Mutations in a nanobody modelled against an Enterococcus DUF7448 domain-containing protein

The starting design is a 112-residue nanobody (VHH) that sits against a DUF7448 domain-containing protein from Enterococcus, using all three CDR loops. All structures and binding effects here come from evaluating computer models, and none is measured. Numbering is sequential along each chain, without an antibody numbering scheme.

Target sequence: MWKDYVSLKELKKDLIFKKIVEWSESELILEDGTKLEVVCSEYDCCAYAGGEFKNVKLDAVITDIKIFDKGKRGYNGDGHTSYAEVVVYHNRNEIAKAKCTANDGNGGYYYSVCALKVKDKLCVVTDA

Starting nanobody: EVQLVESGGGLVQAGGSLRLSCVASGISIRNHIFAWYRQPPGNERDWVATILFKRIDYADSVKGRFTVSRDNAKNTLYLQMNSLEPEDTATYYCWDNNDDIWGQGTLVTVSS

Computed backbone of the complex, before any changes:
Amino acid sequence: MWKDYVSLKELKKDLIFKKIVEWSESELILEDGTKLEVVCSEYDCCAYAGGEFKNVKLDAVITDIKIFDKGKRGYNGDGHTSYAEVVVYHNRNEIAKAKCTANDGNGGYYYSVCALKVKDKLCVVTDA
Amino acid sequence: EVQLVESGGGLVQAGGSLRLSCVASGISIRNHIFAWYRQPPGNERDWVATILFKRIDYADSVKGRFTVSRDNAKNTLYLQMNSLEPEDTATYYCWDNNDDIWGQGTLVTVSS
């Protein structure tokens, strides 16, 4: 398996039915010490990717995670940026959200990948 | 249900060309890492190429002769094989890294 990229279904196995006990812009920390991070897992040159959690509800049990494609914008020398949202649920209620981006750099000649990371596993959120 | 279906295999003379296709269903191939493998008769499965976002890596034995591409609109991966040699005879498989799903394979036979 290349760089341990997995599907969201596989990534969720380490996360569901655990409480969020701490958070920052780039990560959620669960009750058993598991970290869910938003990272730039690949990049070239001037491209970048990443995301930020906001308004995280502590002591809420994760029951699902979904990734929503929010489209791609830009061109004419500025490159393109792909947008996505990672939403963490407790019984259909949003308990955390990360707004994520990936950019393909000047002229669109480069690339980047925004991914969720848990332990050694990566799940692509968006790429450009 | 995620499925990968390879096609395009067949009998070809040495020096010839073939184009293999891998059609995905049940997933979008966007955001997934895919690879081509091959299994020569009576041997283990060998890595051929990996397509990673905008980057493609090839095994040394096929570099310069084989080209991988994807068509997101058709949800299809391609393997263009040129300058085929009898040693390229194998069943060729596509693999979805992120779901750990294999296709059923398509047989390529290169005659001398």
């Amino acid at each position: 398996m290349w760089k341990d990229y997995v599907s969201l279904k596989e990534l969720k196995k380490d996360l569901i039915f655990k409480k969020i006990v701490e958070w920052s812009e780039s990560e959620l920390i669960l009750e058993d010490g598991t970290k869910l991070e938003v990272v730039c897992s690949e990049y070239d040159c001037c491209a970048y990717a990443g995301g930020e959690f906001k308004n995280v509800k502590l002591d809420a049990v994760i029951t699902d995670i979904k990734i929503f494609d929010k489209g791609k914008r830009g061109y004419n020398g500025d490159g393109h940026t792909s947008y996505a949202e990672v939403v963490v649920y407790h019984n259909r209620n949003e308990i955390a959200k990360a707004k994520c981006t990936a950019n393909d750099g000047n002229g669109g000649y480069y690339y980047s990948v925004c991914a969720l990371k848990v332990k050694d596993k990566l799940c692509v959120v968006t790429d450009a | 249900e995620v499925q990968l279906v390879e096609s395009g295999g067949g009998l070809v003379q040495a020096g010839g060309s073939l184009r293999l296709s891998c059609v995905a269903s049940g997933i979008s191939i966007r955001n997934h890492i895919f690879a081509w493998y091959r299994q020569p008769p009576g041997n283990e499965r060998d890595w051929v190429a990996t397509i990673l976002f905008k980057r493609i890596d090839y095994a040394d034995s096929v570099k310069g002769r084989f080209t991988v591409s994807r068509d997101n609109a058709k949800n299809t991966l391609y393997l263009q094989m040129n300058s085929l040699e009898p040693e390229d005879t194998a069943t060729y498989y596509c693999w979805d890294n992120n779901d750990d799903i294999w296709g059923q394979g398509t047989l390529v036979t290169v005659s001398s």

In CDR1, R30 forms a salt bridge with target D69, while N31 and I33 lie against the target's surface. CDR2 contributes L52, F53 and K54, and CDR3 meets the target's N-terminal segment through N97 and N98. Residues belong to the nanobody unless marked as the target's. Each variant is built on and compared with the baseline, the best design up to that point.

1. L52H+F53A alters CDR2, where L52 rests on target W2 and F53 on target Y5, V113, V124 and D127. Benchmarked against the baseline, the variant ranks lower for predicted binding. No reliable pose emerges. Both mutations reduce hydrophobic surface, but this variant cannot separate their effects.

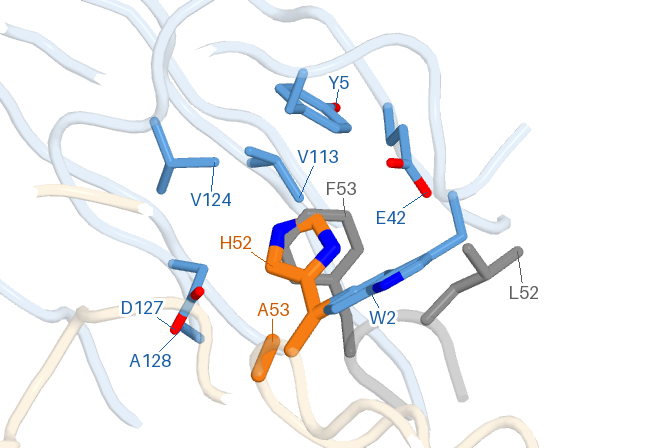
L52H+F53A near target W2, Y5, V113, V124 and D127, with old side chains gray, new ones orange and target residues blue. Here and below, any dashes link polar atoms that lie close in one sampled model; only those that persist from model to model count as bonds in the text.

2. I33P+K54R replaces I33, which touches target W2 and Y5, and K54, which pairs with target D104, hydrogen-bonds to the backbone of target G108 and Y110, and leans on target Y111. The models suggest weaker binding than the baseline's. The complex cannot be placed with confidence. Proline may distort CDR1, or arginine may fit the lysine site poorly.

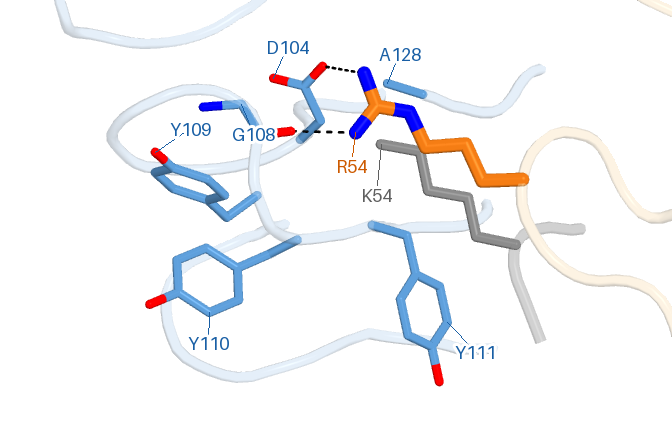
K54R beside target D104, G108, Y110 and Y111.

3. L52T changes only the leucine resting on target W2. It is a predicted loss for binding. The pose is uncertain, perhaps because the shorter, more polar threonine cannot supply leucine's hydrophobic contact.

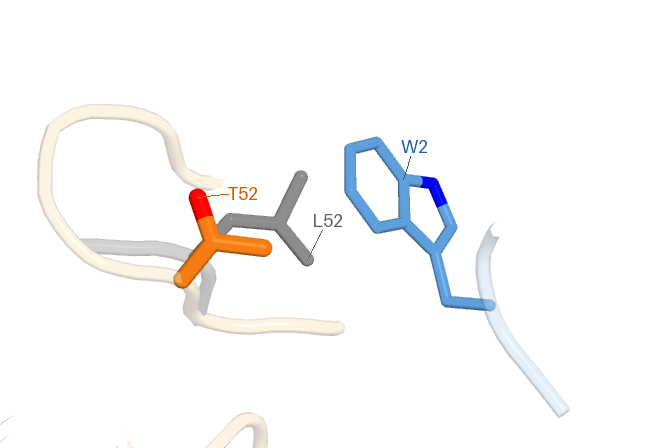
L52T beside target W2, with the variant laid onto the baseline's pose.

4. F53A, now alone, removes the ring that contacts target Y5, V113, V124 and D127. The computed outcome for binding is a gain, and the variant becomes the baseline. The nanobody shifts: A53 meets target Y111 and D127, and N31 gains hydrogen bonds to target T126 and the backbone of target D127, while CDR3 loses contacts with target W2, V6 and S7. The ring may have obstructed this seating. The result also points to L52H as the liability in variant 1.

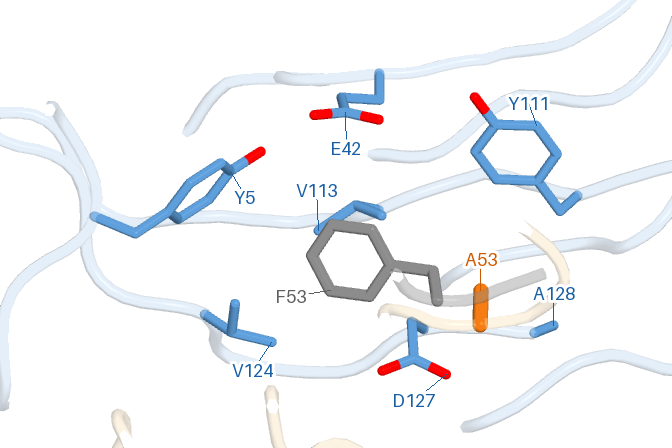
F53A among target Y5, Y111, V113, V124 and D127.

5. N31S shortens the asparagine that bonds to target T126 and the backbone of target D127. Predicted affinity is about level with the baseline, which stays in place. S31 keeps those bonds and adds others to target D127, as does the backbone of A53. Either small polar side chain appears adequate.

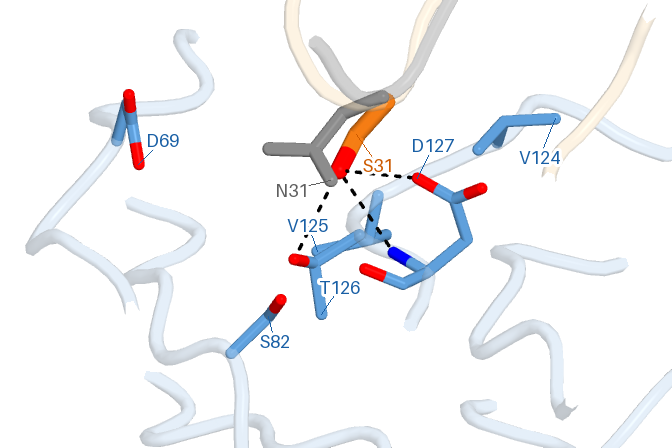
N31S beside target T126 and D127.

6. R55Y replaces a CDR2 arginine that lies against target W2 and Y111 and forms a salt bridge with target E42. The variant ranks below the baseline for modelled binding. It has no dependable pose. Tyrosine cannot pair with the glutamate's charge, a plausible cause.

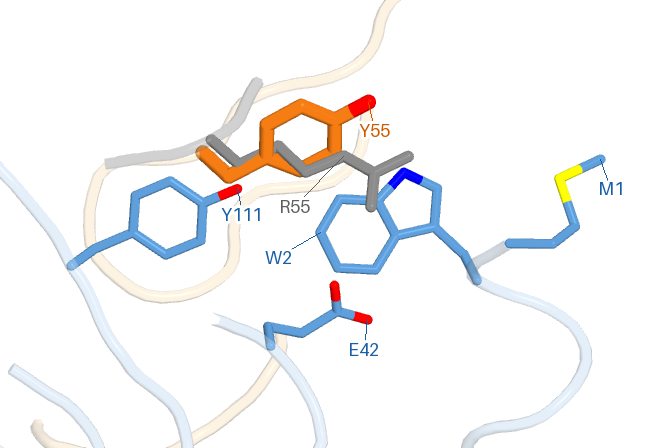
R55Y near target W2, E42 and Y111.

7. I33L moves the branch point of a side chain now touching target W2, Y5 and V124. It is predicted to make the nanobody far more potent at binding, and is carried forward. L33 keeps target W2 and Y5 but leaves target V124. The contacts do not explain the gain, though leucine's shape may suit the aromatic rings better.

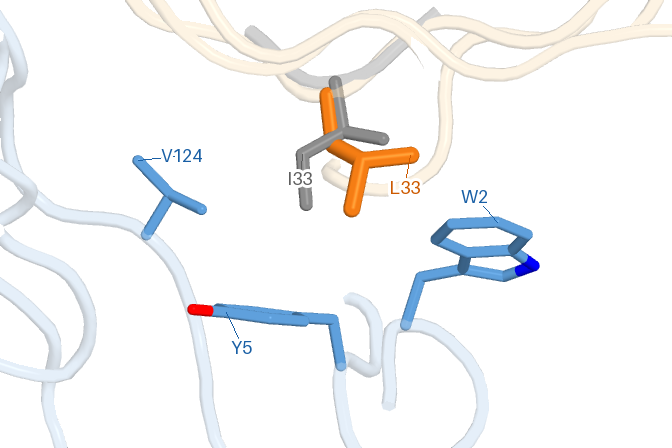
I33L near target W2, Y5 and V124.

8. L52A trims a leucine that now sits among target Y5, V113 and V124. It is a large predicted loss for binding. No well-defined pose remains. Like histidine and threonine, alanine probably fills this hydrophobic site less well than leucine.

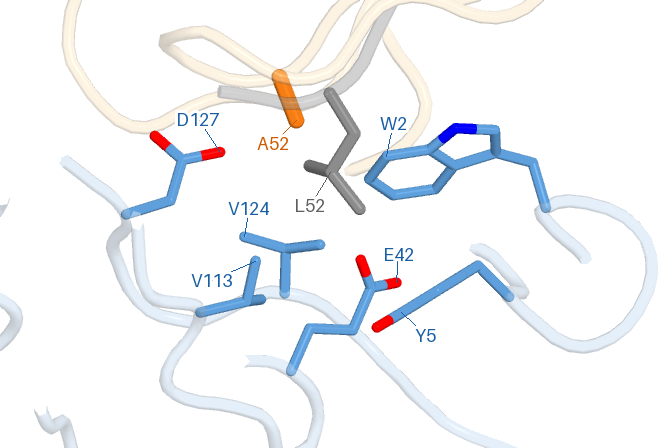
L52A near target Y5, V113 and V124.

9. F34M changes a CDR1 residue with no persistent target contact. Relative to the baseline, the computed binding outcome is a gain, and M34 is kept. It makes no lasting contact either, but N31 now rests against target D127 and the backbone of A53 bonds to that aspartate. The effect is presumably indirect, through the positioning of the loops.

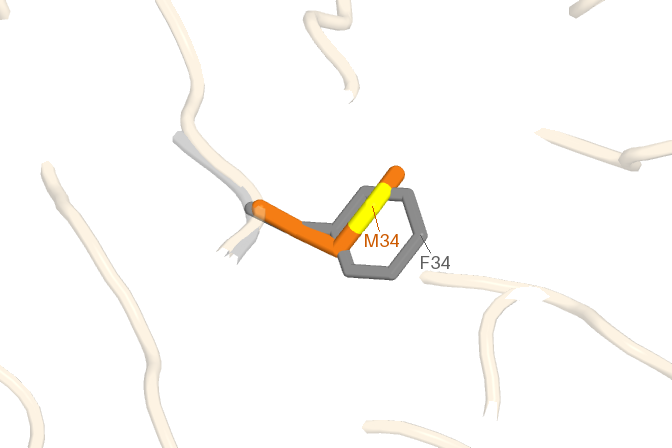
F34M, with no target residue close enough to be drawn.

10. R55Y is applied to the updated baseline, where R55 still engages target W2, E42 and Y111. Predicted affinity is diminished. Y55 retains only target W2, and the backbone bond from A53 to target D127 disappears. Losing the salt bridge is again a likely cost.

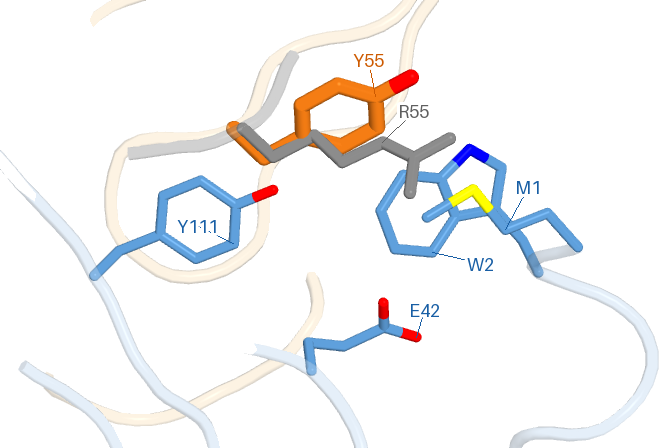
R55Y in the updated baseline, near target W2, E42 and Y111.

11. L52A+N97L replaces L52, in contact with target W2, Y5, V113 and V124, and N97, which touches target Y5 and bonds to its backbone. The variant ranks far below the baseline for predicted binding. Its placement is unresolved. L52A was very costly by itself in variant 8, so little can be concluded about N97L.

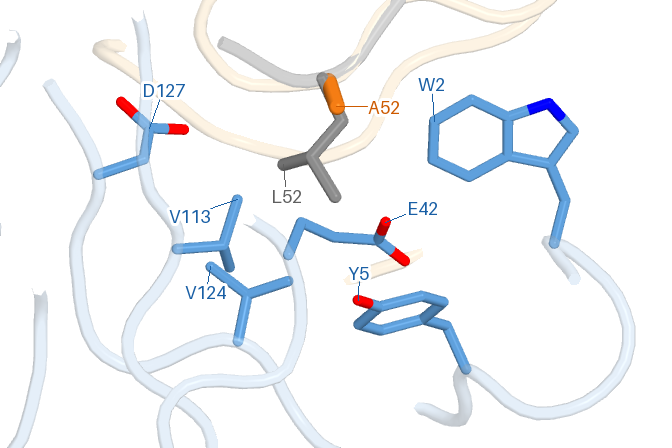
L52A near target W2, Y5, V113 and V124, with the variant laid onto the baseline's pose.

12. R55W puts a larger ring in place of the arginine that engages target W2, E42 and Y111. The models suggest a much weaker binder. W55 touches target Y5, E42 and Y111 but forms no salt bridge. N31 loses its bond to target T126, and L52 trades target Y5 for D127. As with tyrosine, aromatic contact seems a poor substitute for charge.

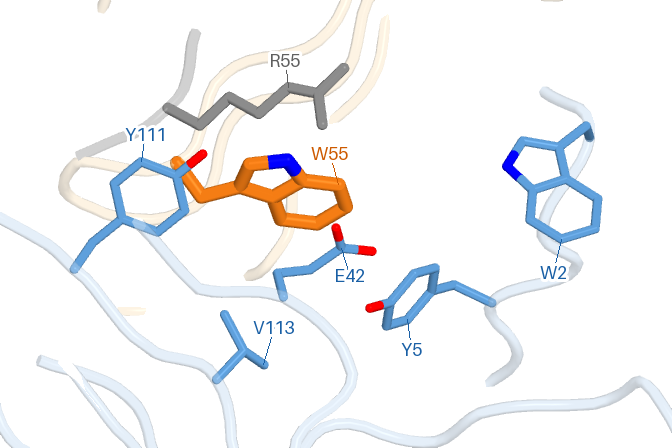
R55W among target W2, Y5, E42 and Y111.

13. K54F removes the amine held by target D104 and the backbone of target G108 and Y110. It is a large computed loss for binding. F54 only grazes target G108, Y110 and Y111. Despite the nearby tyrosines, this site apparently calls for a charged hydrogen-bond donor.

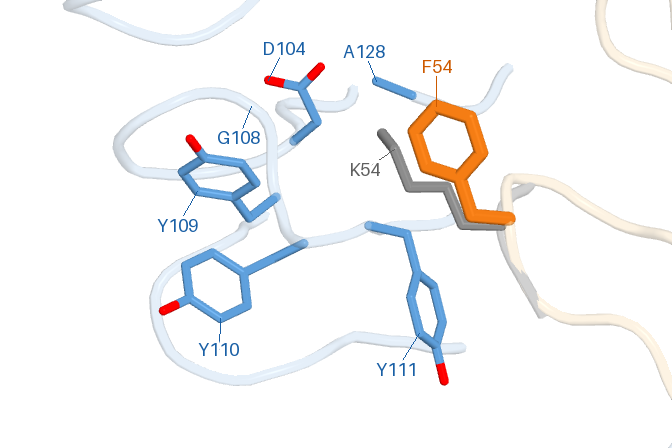
K54F near target D104, G108, Y110 and Y111.

14. A53W+N98F enlarges A53, which adjoins target Y111 and D127, and N98, whose backbone bonds to that of target L8. The predicted binding outcome is a large loss against the baseline. No trustworthy pose is found. Crowding at position 53 would agree with variant 4, but N98F may also contribute.

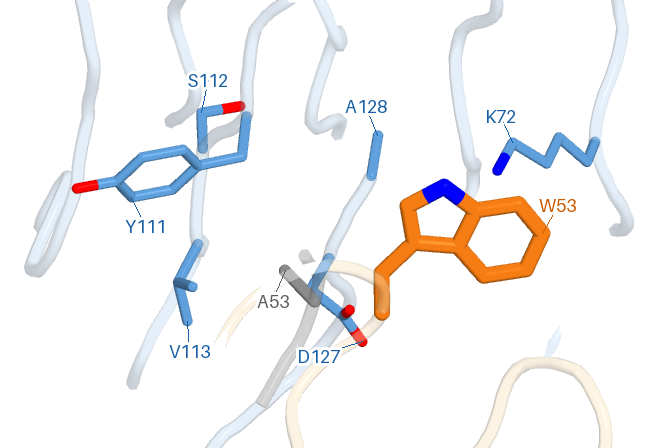
A53W near target Y111, V113 and D127.

15. D57R+N97I replaces D57 in CDR2, which touches and hydrogen-bonds to target W2, and N97, which touches target Y5 and bonds to its backbone. Predicted affinity is improved, and both mutations enter the baseline. R57 lies against target W2 and I97 against target V6. Framework W47 reaches target M1, L52 exchanges target V124 for E42, and R55 gains a bond to target Y111, while A53 loses target Y111 and its backbone bond to target D127. Better hydrophobic contact with the target's N-terminal segment may be responsible, but neither mutation is isolated.

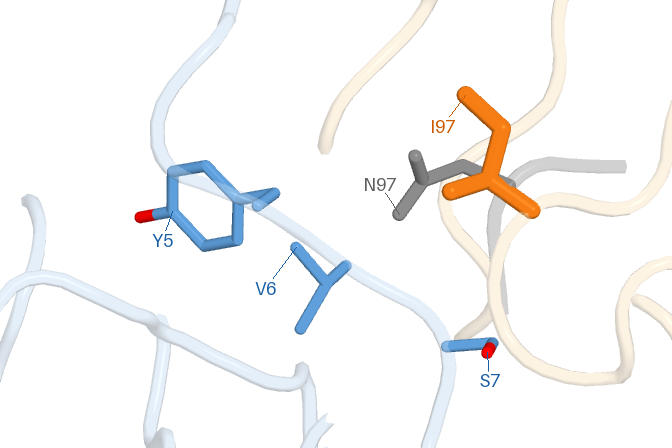
N97I beside target Y5, V6 and S7.

16. D100Y changes a CDR3 aspartate that only brushes target S7. The variant ranks lower than the baseline for computed binding. Y100 is just as peripheral, so the contacts offer no explanation.

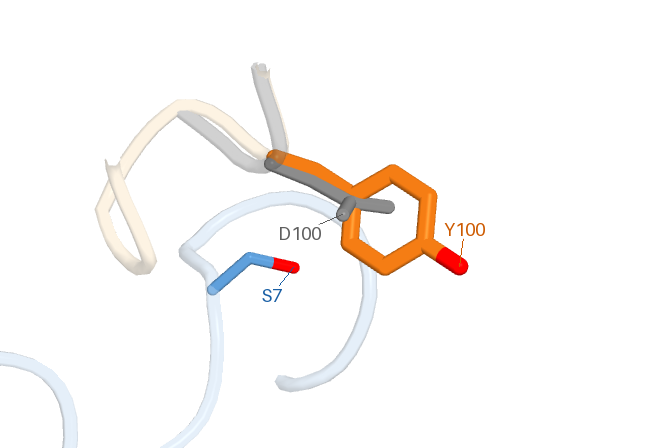
D100Y near target S7.

17. N31K+A53Y enlarges N31, bonded to target T126, and A53, resting on target D127. The pair is expected to weaken binding greatly. The models settle on no reliable pose. Either side chain could crowd the target's C-terminal strand.

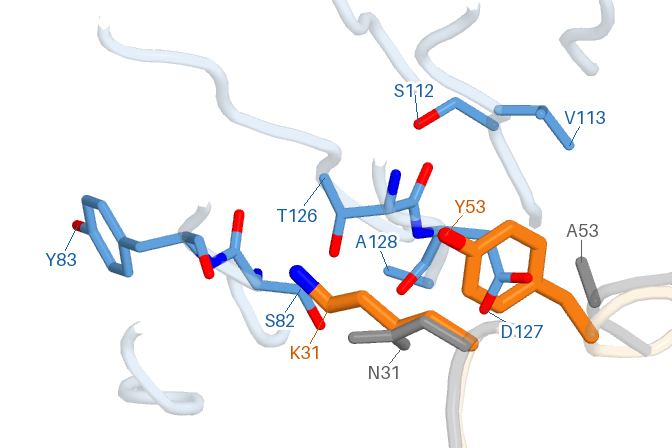
N31K+A53Y near target T126 and D127, with the variant laid onto the baseline's pose.

18. I97Q puts an amide in place of the isoleucine touching target V6. It is a large predicted loss for binding. Q97 bonds to the backbone of target Y5, as asparagine did, but gives up target V6. L33 gains target W2, and L52 moves from target E42 back to V124. The hydrophobic contact at position 97 seems worth more than the hydrogen bond.

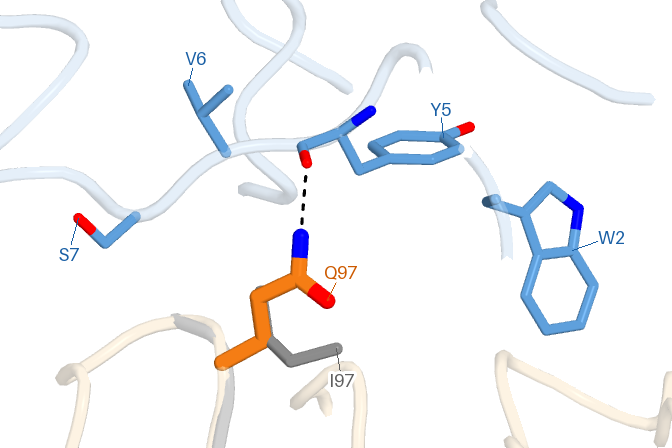
I97Q near target Y5 and V6.

The best design is variant 15, which carries I33L+F34M+F53A+D57R+N97I. It has a confidently modelled interface and is predicted to bind far better than the starting design.

Final nanobody: EVQLVESGGGLVQAGGSLRLSCVASGISIRNHLMAWYRQPPGNERDWVATILAKRIRYADSVKGRFTVSRDNAKNTLYLQMNSLEPEDTATYYCWDINDDIWGQGTLVTVSS

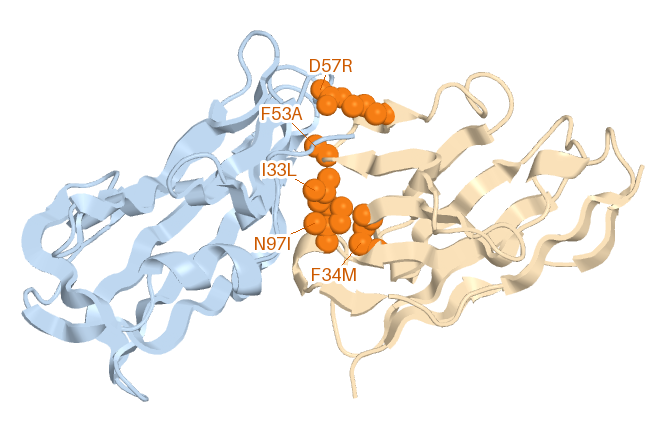
The final complex, with the target pale blue, the nanobody pale orange and side chains that differ from the start shown as orange spheres.

For this target, the predictions favor hydrophobic contact with its N-terminal segment and neighboring strands: leucine at 33 against target Y5, leucine at 52 against target W2, Y5 and V113, and isoleucine at 97 against target V6. They also favor two positive charges in CDR2, with K54 at target D104 and the adjacent loop backbone, and R55 at target E42. Alanine at 53 and a small polar residue at 31 suit target T126 and D127. Methionine at 34 appears to help indirectly. R57 on target W2 is supported only alongside I97, and the R30 salt bridge to target D69 is untested. The models argue against smaller or more polar residues at 52, aromatic rings at 53, 54 or 55, glutamine at 97 and tyrosine at 100.